The target is an AraC/XylS-type helix-turn-helix domain from an alphaproteobacterial protein. Its site is a mostly helical surface with adjoining loops, and the binder is a 119-residue nanobody.

Target sequence: MRRVLAYIEEHLADDIAVADLANVACLSIFHFTRAFAATMGVPPHRYVSQRRLENAKAMIAAGRASLSEIALDCQFSSQSSFTRAFRRAVGMTPAEYRETLR

Starting nanobody: QVQLVESGGGLVQPGGSLRLSCAASGSVSSIALMGWYRQAPGEQRESVASMTSGGRTDYADSVKGRFTISRDNAKNTVALQMNSLKPEDTAVYYCHAILQFGGLFDEYWGQGTQVTVSS

Folding the sequences together gives this model.
Amino acid sequence: MRRVLAYIEEHLADDIAVADLANVACLSIFHFTRAFAATMGVPPHRYVSQRRLENAKAMIAAGRASLSEIALDCQFSSQSSFTRAFRRAVGMTPAEYRETLR
Amino acid sequence: QVQLVESGGGLVQPGGSLRLSCAASGSVSSIALMGWYRQAPGEQRESVASMTSGGRTDYADSVKGRFTISRDNAKNTVALQMNSLKPEDTAVYYCHAILQFGGLFDEYWGQGTQVTVSS
Repeated sequence: MRRVLAYIEEHLADDIAVADLANVACLSIFHFTRAFAATMGVPPHRYVSQRRLENAKAMIAAGRASLSEIALDCQFSSQSSFTRAFRRAVGMTPAEYRETLR
Repeated sequence: QVQLVESGGGLVQPGGSLRLSCAASGSVSSIALMGWYRQAPGEQRESVASMTSGGRTDYADSVKGRFTISRDNAKNTVALQMNSLKPEDTAVYYCHAILQFGGLFDEYWGQGTQVTVSS
């Protein structure tokens, strides 16, 4: 699992295919998913999304990047699609989240 | 909104066959993975078969050689051909999908379809 976690952290701003994670672990998708969930408490795809959202929140808090730059970092082609997905996952828009931090 | 709709369950004799189908509908973006899980009464839900967007398949050891997953990309549909069915295959079968929206993934489950193999 350590190699998979390192791979995820190194590629948070890049595309991560489900098959790539299983290949890094040298396991079938089912064996990898079960082992990852047993170790981490969540399935791999959810872990990736959580890490990317945590990174986006950190970038918002830092205040140096625009929302469009943060959207690209999270693998979204537009700020509007990022805003929609962020709101769905977090319960508020990125701009609203920024306001909570002042 | 995304919905997963299963069909094809039912009652069959040992040694028989069934074909399950699952269609993803609604605001479907990119499908990272589709597949099937099952749960027998009093047991934990277990994986059965899956297929990635690239066509890579994976099967539980208990069903290898008997079950085949296939996909129709044009219809966002996967099917599970279940041959040589055994009483141990009796369970509720759930369609499962992981969709990708940009860099974020969402997980979806069907409502389940009953498969009963009478002995």

Numbering is sequential along each chain, not by an antibody scheme. At the start, the binder's CDR2 loop meets target Ile29 and Phe30, while CDR3 lies along the target helix spanning His45 to Leu53 and reaches target Phe76 and Arg88.

All structures and outcomes are computed rather than measured, with each effect drawn from a comparison of predicted interfaces. Each mutant is made from the parent, the best binder so far, and judged against it.

Do Ser50Gly, Gly103Pro and Glu107Asp together do anything to predicted binding?

Result: Yes, they strengthen it in the model. In CDR3, Pro103 keeps the backbone hydrogen bond to target Arg52 and trades one to target Cys74 for packing against target Arg52, Gln75 and Phe76. Its ring may also stiffen the loop. Asp107 retains the salt bridge to target Arg46 and adds a hydrogen bond to target His45, while Gly50 in CDR2 loses most contact with target Phe30. The gain belongs to the set, and all three carry forward.

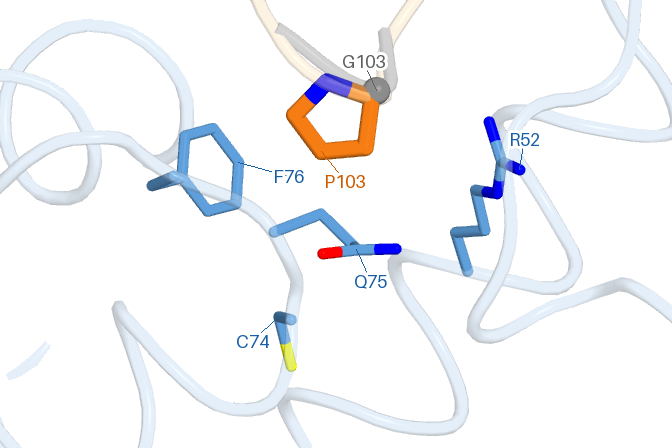
Gly103Pro, with the old residue in gray, the new in orange, and target Arg52, Cys74, Gln75 and Phe76 in blue. The close-ups each come from a single predicted structure, whose polar contacts are dashed; the text counts only contacts that most of the models share.

Do Arg56Lys, Asp106Asn and Tyr108Arg damage predicted binding?

Result: They do; it suffers greatly, and no reliable complex emerges. In the parent, CDR2's Arg56 hydrogen-bonds to target Ala19 and Asn23, while CDR3's Asp106 and Tyr108 both engage target Arg88. Removing a negative charge and adding a positive one near that arginine may be unfavorable. The parent stays.

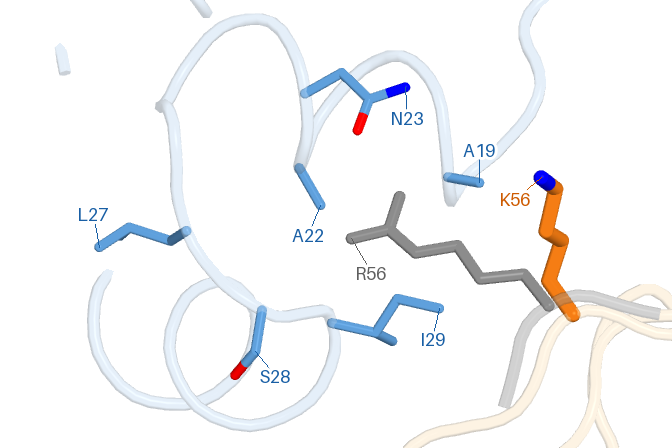
Arg56Lys, overlaid on the parent's pose, near target Ala19, Asn23 and Ile29.

Is predicted binding lower or higher after Asp106Trp?

Result: Higher. This CDR3 position exchanges a salt bridge with target Arg88 for packing against target Arg88 and Ala89. A broad indole ring can lie along an arginine side chain, which plausibly outweighs a charge pair competing with water. As the only mutation, Trp106 earns the credit, and it is kept.

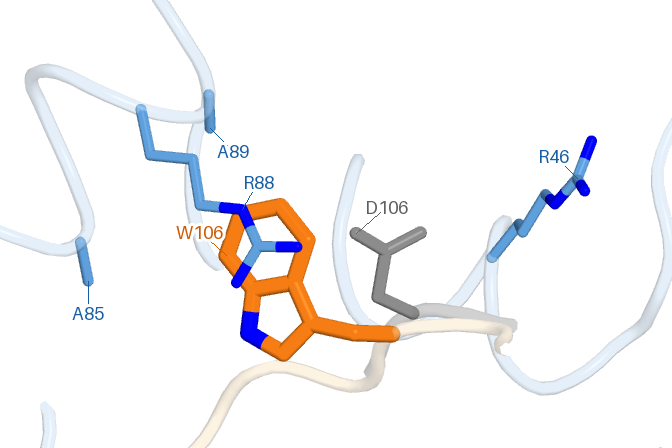
Asp106Trp beside target Ala85, Arg88 and Ala89.

For predicted binding, is the mutant with Ile98Pro, Pro103Leu and Asp107Asn an upgrade or a downgrade?

Result: A large downgrade, with no dependable placement of the binder. In the parent's CDR3, Ile98 rests on target His45, Pro103 meets target Gln75 and Phe76, and Asp107 pairs with target Arg46. Asparagine cannot form that salt bridge, and relocating a proline may reshape the loop. None is kept.

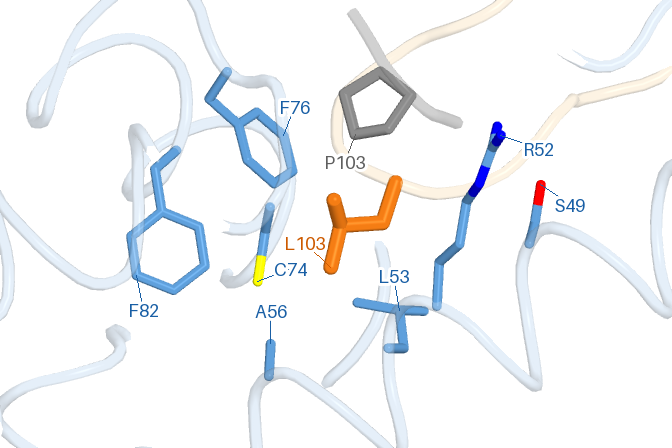
Pro103Leu, overlaid on the parent's pose, near target Arg52, Leu53 and Phe76.

Do Val28Ile, Arg56Ile and Leu99Ile change predicted binding at all?

Result: Yes, they are predicted to strengthen it. Arg56 in the parent hydrogen-bonds to target Ala19 and Asn23 and packs against target Ile29, whereas Ile56 only grazes target Ala19 and Ile29. Binder positions 28 in CDR1 and 99 in CDR3 make no lasting contact before or after. The contacts do not explain the gain, but all three mutations join the parent.

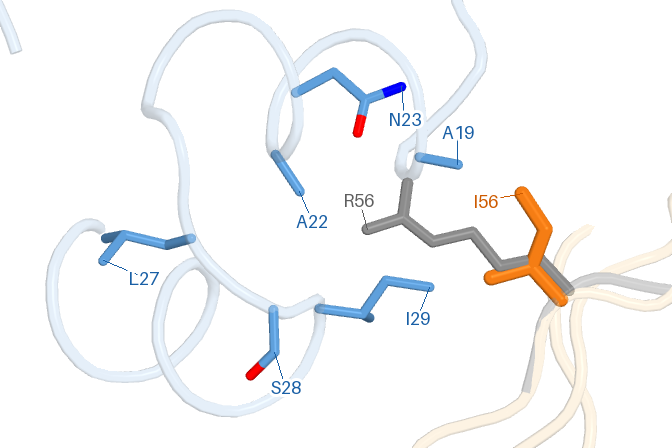
Arg56Ile near target Ala19, Asn23 and Ile29.

Is modelled binding harmed by Gly50Asn, Phe105Gln and Asp107Glu?

Result: It is, severely, and the docking becomes uncertain. The parent's Phe105, in CDR3, lies against target His45 and Val48, a surface that polar glutamine may cover poorly. Asn50 adds bulk near target Phe30, while Glu107 restores the starting residue, which could pair with target Arg46. Their separate effects are unknown, and the parent stands.

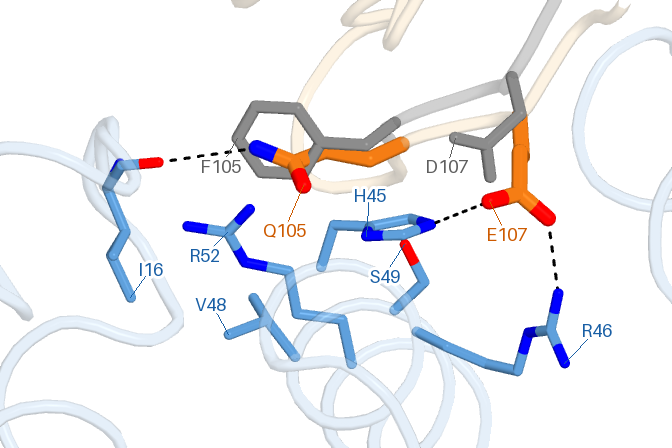
Phe105Gln and Asp107Glu with target His45, Arg46, Val48 and Ser49.

After Gly50Arg, Thr52Ala and Leu104Phe, is expected binding lower or higher?

Result: Much lower, with no trustworthy bound arrangement. In the parent, Gly50 brushes target Phe30, Thr52 of CDR2 brushes target Ala19 and Ile29, and Leu104 of CDR3 fits against target Ser49 and Phe76. Arginine and phenylalanine could crowd both patches at once. The mutant is dropped.

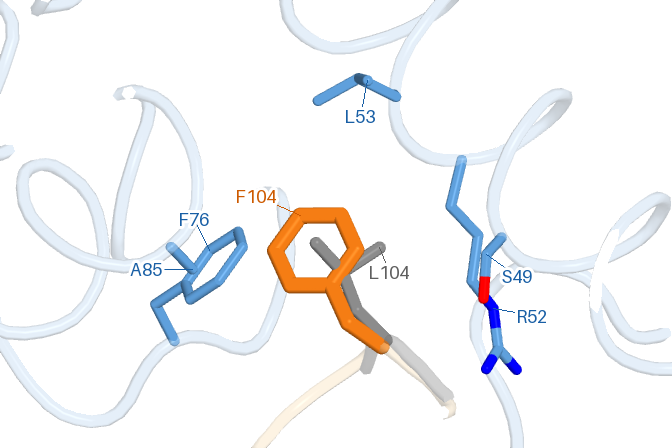
Leu104Phe, overlaid on the parent's pose, among target Ser49, Leu53 and Phe76.

Do Asp58Ile, Gln100Val and Trp106Glu upgrade or downgrade predicted binding?

Result: They downgrade it sharply, leaving the binder's position unresolved. Isoleucine cannot reproduce the hydrogen bonds from CDR2's Asp58 to target Ser28 and the backbone of target Ile29 and Phe30. Glutamate lacks the ring that Trp106 spreads over target Ala85, Arg88 and Ala89. Either loss may matter, whereas CDR3's Gln100 only skims target Arg52. The parent is retained.

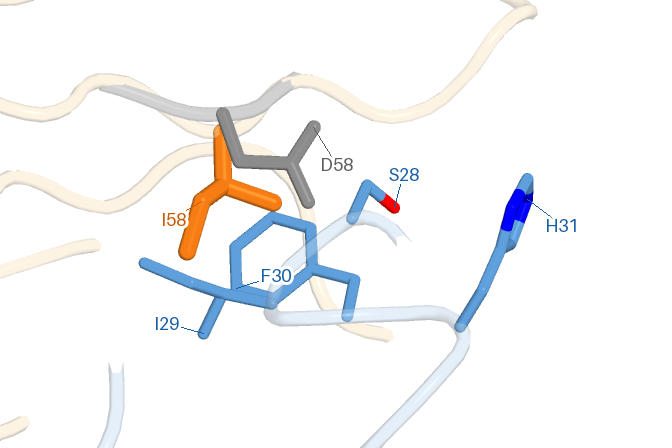
Asp58Ile, overlaid on the parent's pose, beside target Ser28, Ile29 and Phe30.

Do Gly50Asp, Ile56Thr and Ile98Leu have any effect on computed binding?

Result: Yes, they weaken it greatly in the model, which finds no convincing complex. The parent's Gly50 and Ile56 touch the target only lightly, and Ile98 leans on target His45. A charge beside target Phe30, or altered branching against that histidine, might be responsible. None carries forward.

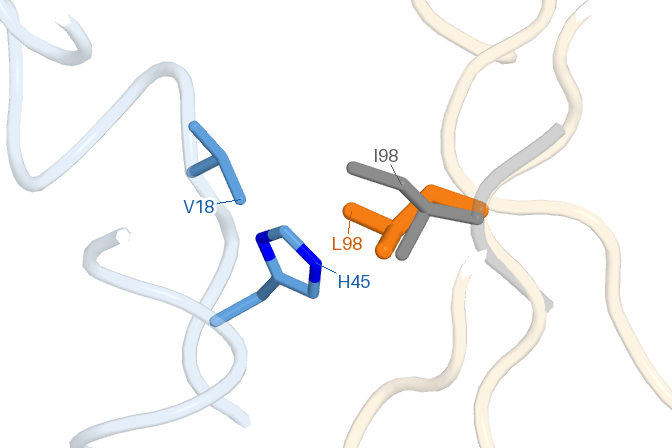
Ile98Leu, overlaid on the parent's pose, near target Val18 and His45.

Do Ile98Gln, Leu104Ile and Trp106Glu impair predicted binding?

Result: They do; it falls steeply, and the binder cannot be placed reliably. Three CDR3 packing residues change together: Ile98 at target His45, Leu104 at target Ser49 and Phe76, and Trp106 around target Arg88. Two become polar and one changes shape, probably eroding the hydrophobic fit. The parent stays.

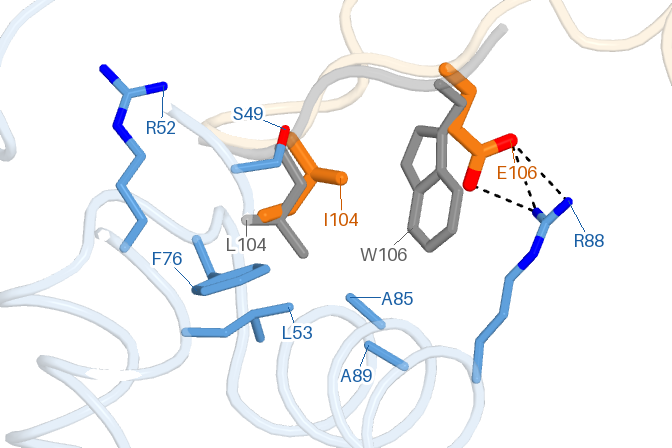
Leu104Ile and Trp106Glu with target Ser49, Phe76, Ala85 and Arg88.

Is modelled binding lower or higher with Thr52Met, Phe105Gln and Trp106Lys?

Result: Far lower, with no credible docking. CDR3 loses the neighboring rings that cover target His45 and Val48 on one side and target Ala85, Arg88 and Ala89 on the other. Lys106 may also repel that arginine, while Met52 enlarges a residue with only marginal contact. The mutant is set aside.

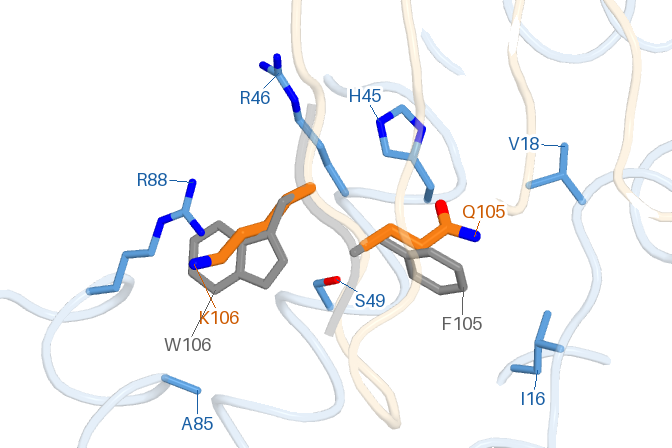
Phe105Gln and Trp106Lys, overlaid on the parent's pose, near target His45, Ser49, Ala85 and Arg88.

Is the combination of Phe105Leu, Asp107Gln and Tyr108Met an upgrade or a downgrade for expected binding?

Result: A major downgrade, and the bound geometry is uncertain. Leu105 offers less surface to target His45 and Val48, Gln107 has no charge for target Arg46, and Met108 is ill suited to replace tyrosine's hydrogen bond to target Arg88. Any of these could contribute, and none is adopted.

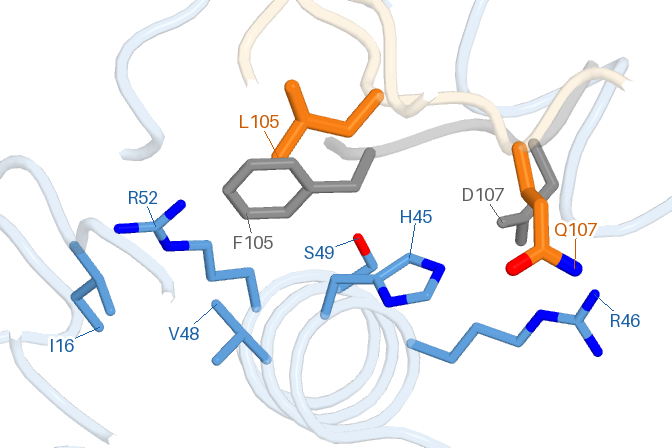
Phe105Leu and Asp107Gln, overlaid on the parent's pose, with target His45, Arg46 and Val48.

Do Gly54Ser, Tyr59Val and Phe101Asp make any difference to predicted binding?

Result: Yes, the model has them strengthening it. Val59 in CDR2 gives up tyrosine's faint contact with target Phe30. Binder positions 54 in CDR2 and 101 in CDR3 have no persistent target contact in either design. Direct contacts therefore leave the improvement unexplained. All three enter the parent.

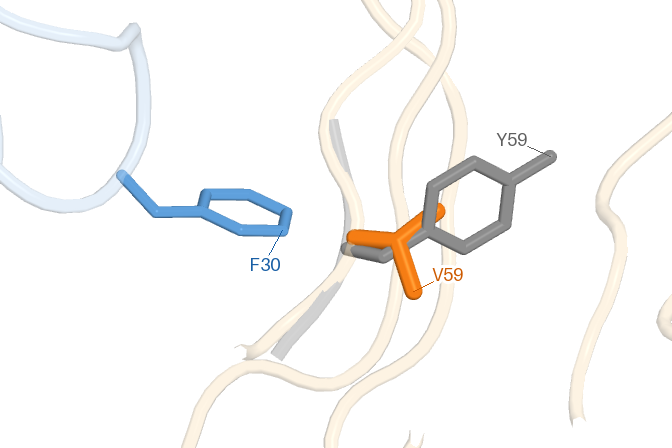
Tyr59Val near target Phe30.

Do Gly50Ser, Pro103Tyr and Phe105Ile damage computed binding?

Result: They do; it suffers badly, with no well-defined complex. Ser50 simply restores the starting residue. Tyr103 puts a large ring where compact proline meets target Gln75 and Phe76, and Ile105 removes the flat ring against target His45 and Val48. A poorer CDR3 fit is plausible, though not isolated. The parent stands.

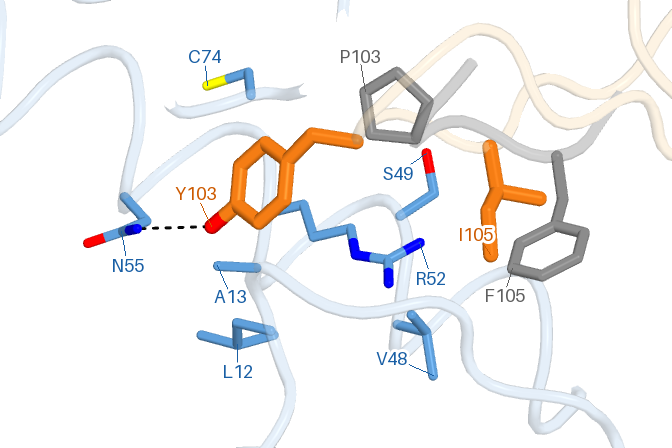
Pro103Tyr and Phe105Ile with target Val48, Ser49, Arg52 and Cys74.

Does Phe105Met leave predicted binding lower or higher?

Result: Lower. Met105 still packs against target His45 and Val48 and keeps the backbone hydrogen bond to target Ser49, but the binder's neighboring Leu104 loses contact with target Leu53. The rigid aromatic ring may seat this stretch of CDR3 better than a flexible hydrophobic chain does. Phe105 stays.

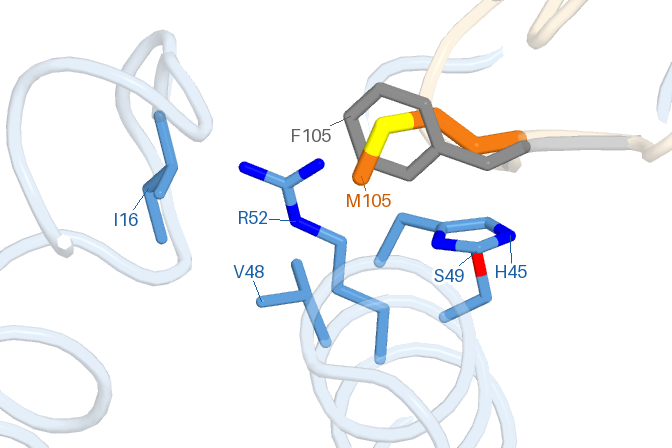
Phe105Met beside target His45, Val48 and Ser49.

For predicted binding, is Asp58Thr an upgrade or a downgrade?

Result: A downgrade. Thr58 packs against target Ile29 and Phe30 but loses aspartate's hydrogen bonds to their backbone and to target Ser28. Elsewhere in the binder, Ile56 gains packing with target Ile29, while framework Ser47 loses it with target Phe30. A carboxylate suits the free backbone NH groups at the start of a helix, and packing appears not to compensate. Asp58 is retained.

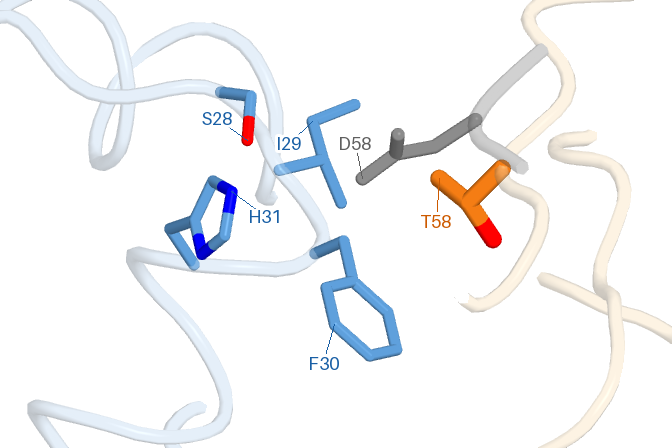
Asp58Thr beside target Ser28, Ile29, Phe30 and His31.

Do Leu104Asp, Phe105Gly and Tyr108Ala do anything to modelled binding?

Result: Yes, they weaken it drastically in the prediction, and no reliable placement remains. Asp104 brings charge to a position facing hydrophobic target Leu53 and Phe76. Gly105 and Ala108 strip away side chains that engage target His45, Val48 and Arg88. Together they probably remove much of CDR3's grip, and the mutant is discarded.

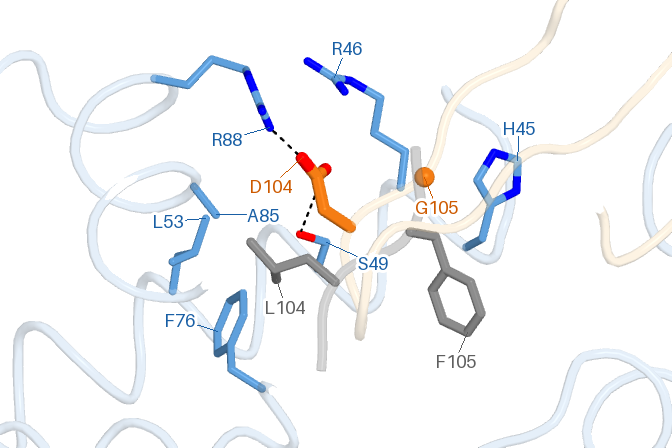
Leu104Asp and Phe105Gly with target His45, Ser49, Leu53 and Phe76.

Is predicted binding hurt by Ile98Val, Leu104Trp and Tyr108Phe?

Result: It is, heavily, and the interface cannot be modelled with confidence. Trp104 may be too large for leucine's place among target Ser49, Leu53 and Phe76. Val98 shortens the side chain facing target His45, and Phe108 lacks a hydroxyl to offer target Arg88. Hydrophobic character alone seems insufficient. The parent is unchanged.

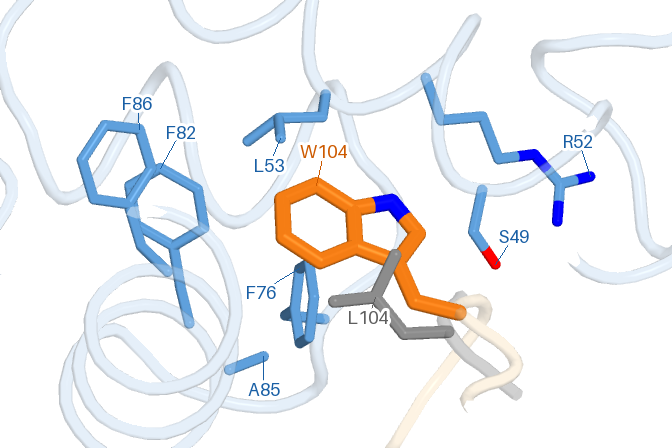
Leu104Trp among target Ser49, Leu53, Phe76 and Ala85.

Is expected binding lower or higher after Ile56Leu, Ile98Thr and Gln100His?

Result: Much lower, with no dependable complex. In the parent, Ile56 grazes target Ala19 and Ile29, and Gln100 grazes target Asp15 and Arg52. Ile98 has the firmest contact, on target His45, so the smaller, polar threonine is a plausible but unproven cause. None is kept.

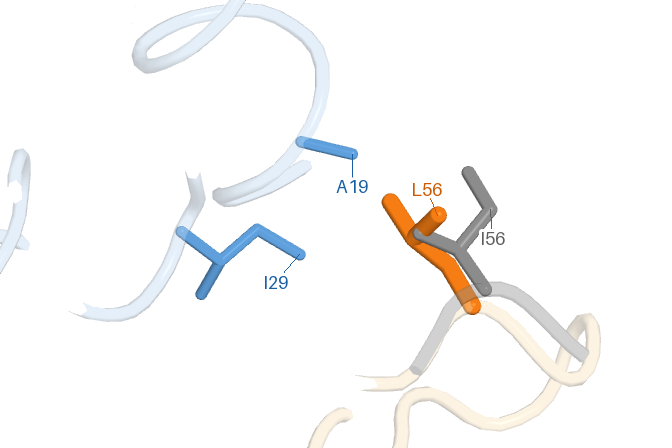
Ile56Leu near target Ala19 and Ile29.

The best design overall carries Val28Ile, Ser50Gly, Gly54Ser, Arg56Ile, Tyr59Val, Leu99Ile, Phe101Asp, Gly103Pro, Asp106Trp and Glu107Asp. It is predicted to bind far better than the starting nanobody, and its interface is modelled with confidence.

Final sequence: QVQLVESGGGLVQPGGSLRLSCAASGSISSIALMGWYRQAPGEQRESVAGMTSSGITDVADSVKGRFTISRDNAKNTVALQMNSLKPEDTAVYYCHAIIQDGPLFWDYWGQGTQVTVSS

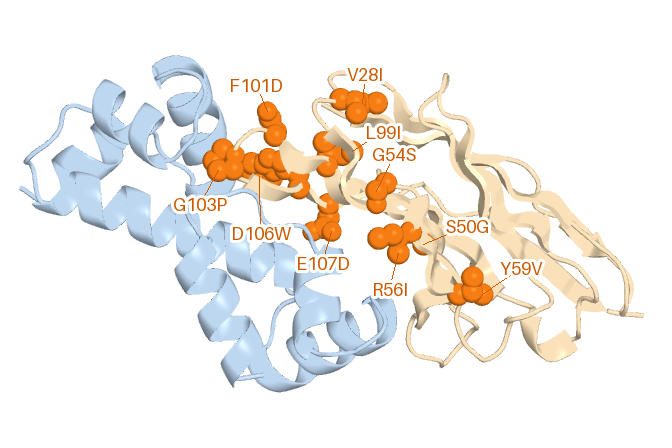
The final complex, with the target in pale blue, the binder in pale orange and the side chains that differ from the start as orange spheres.

The predictions favor a binder whose CDR3 presents a closely fitted run of hydrophobic residues. Pro103 meets target Gln75 and Phe76, Leu104 sits among target Ser49, Leu53 and Phe76, Phe105 covers target His45 and Val48, and Trp106 lies over target Ala85, Arg88 and Ala89. Ile98 adds packing on target His45. Single mutations support the aromatic rings at binder positions 105 and 106, while the other preferences here are inferred from combined changes.

Around this core, the predictions favor specific polar partners. Binder Asp58 hydrogen-bonds to target Ser28 and the backbone of target Ile29 and Phe30, and it outperforms threonine in a direct comparison. The best design also has Asp107 engaging target His45 and Arg46, Tyr108 hydrogen-bonding to target Arg88, and framework Ser47 meeting target Phe30 and Arg34.

The predictions argue against giving up binder Asp58 or either ring at 105 and 106. With less certainty, since the mutations come in groups, they also discourage bulk or charge at binder position 50, large residues at 103, a neutral residue at 107, and replacing Ile98, Leu104 or Tyr108, even with close chemical relatives.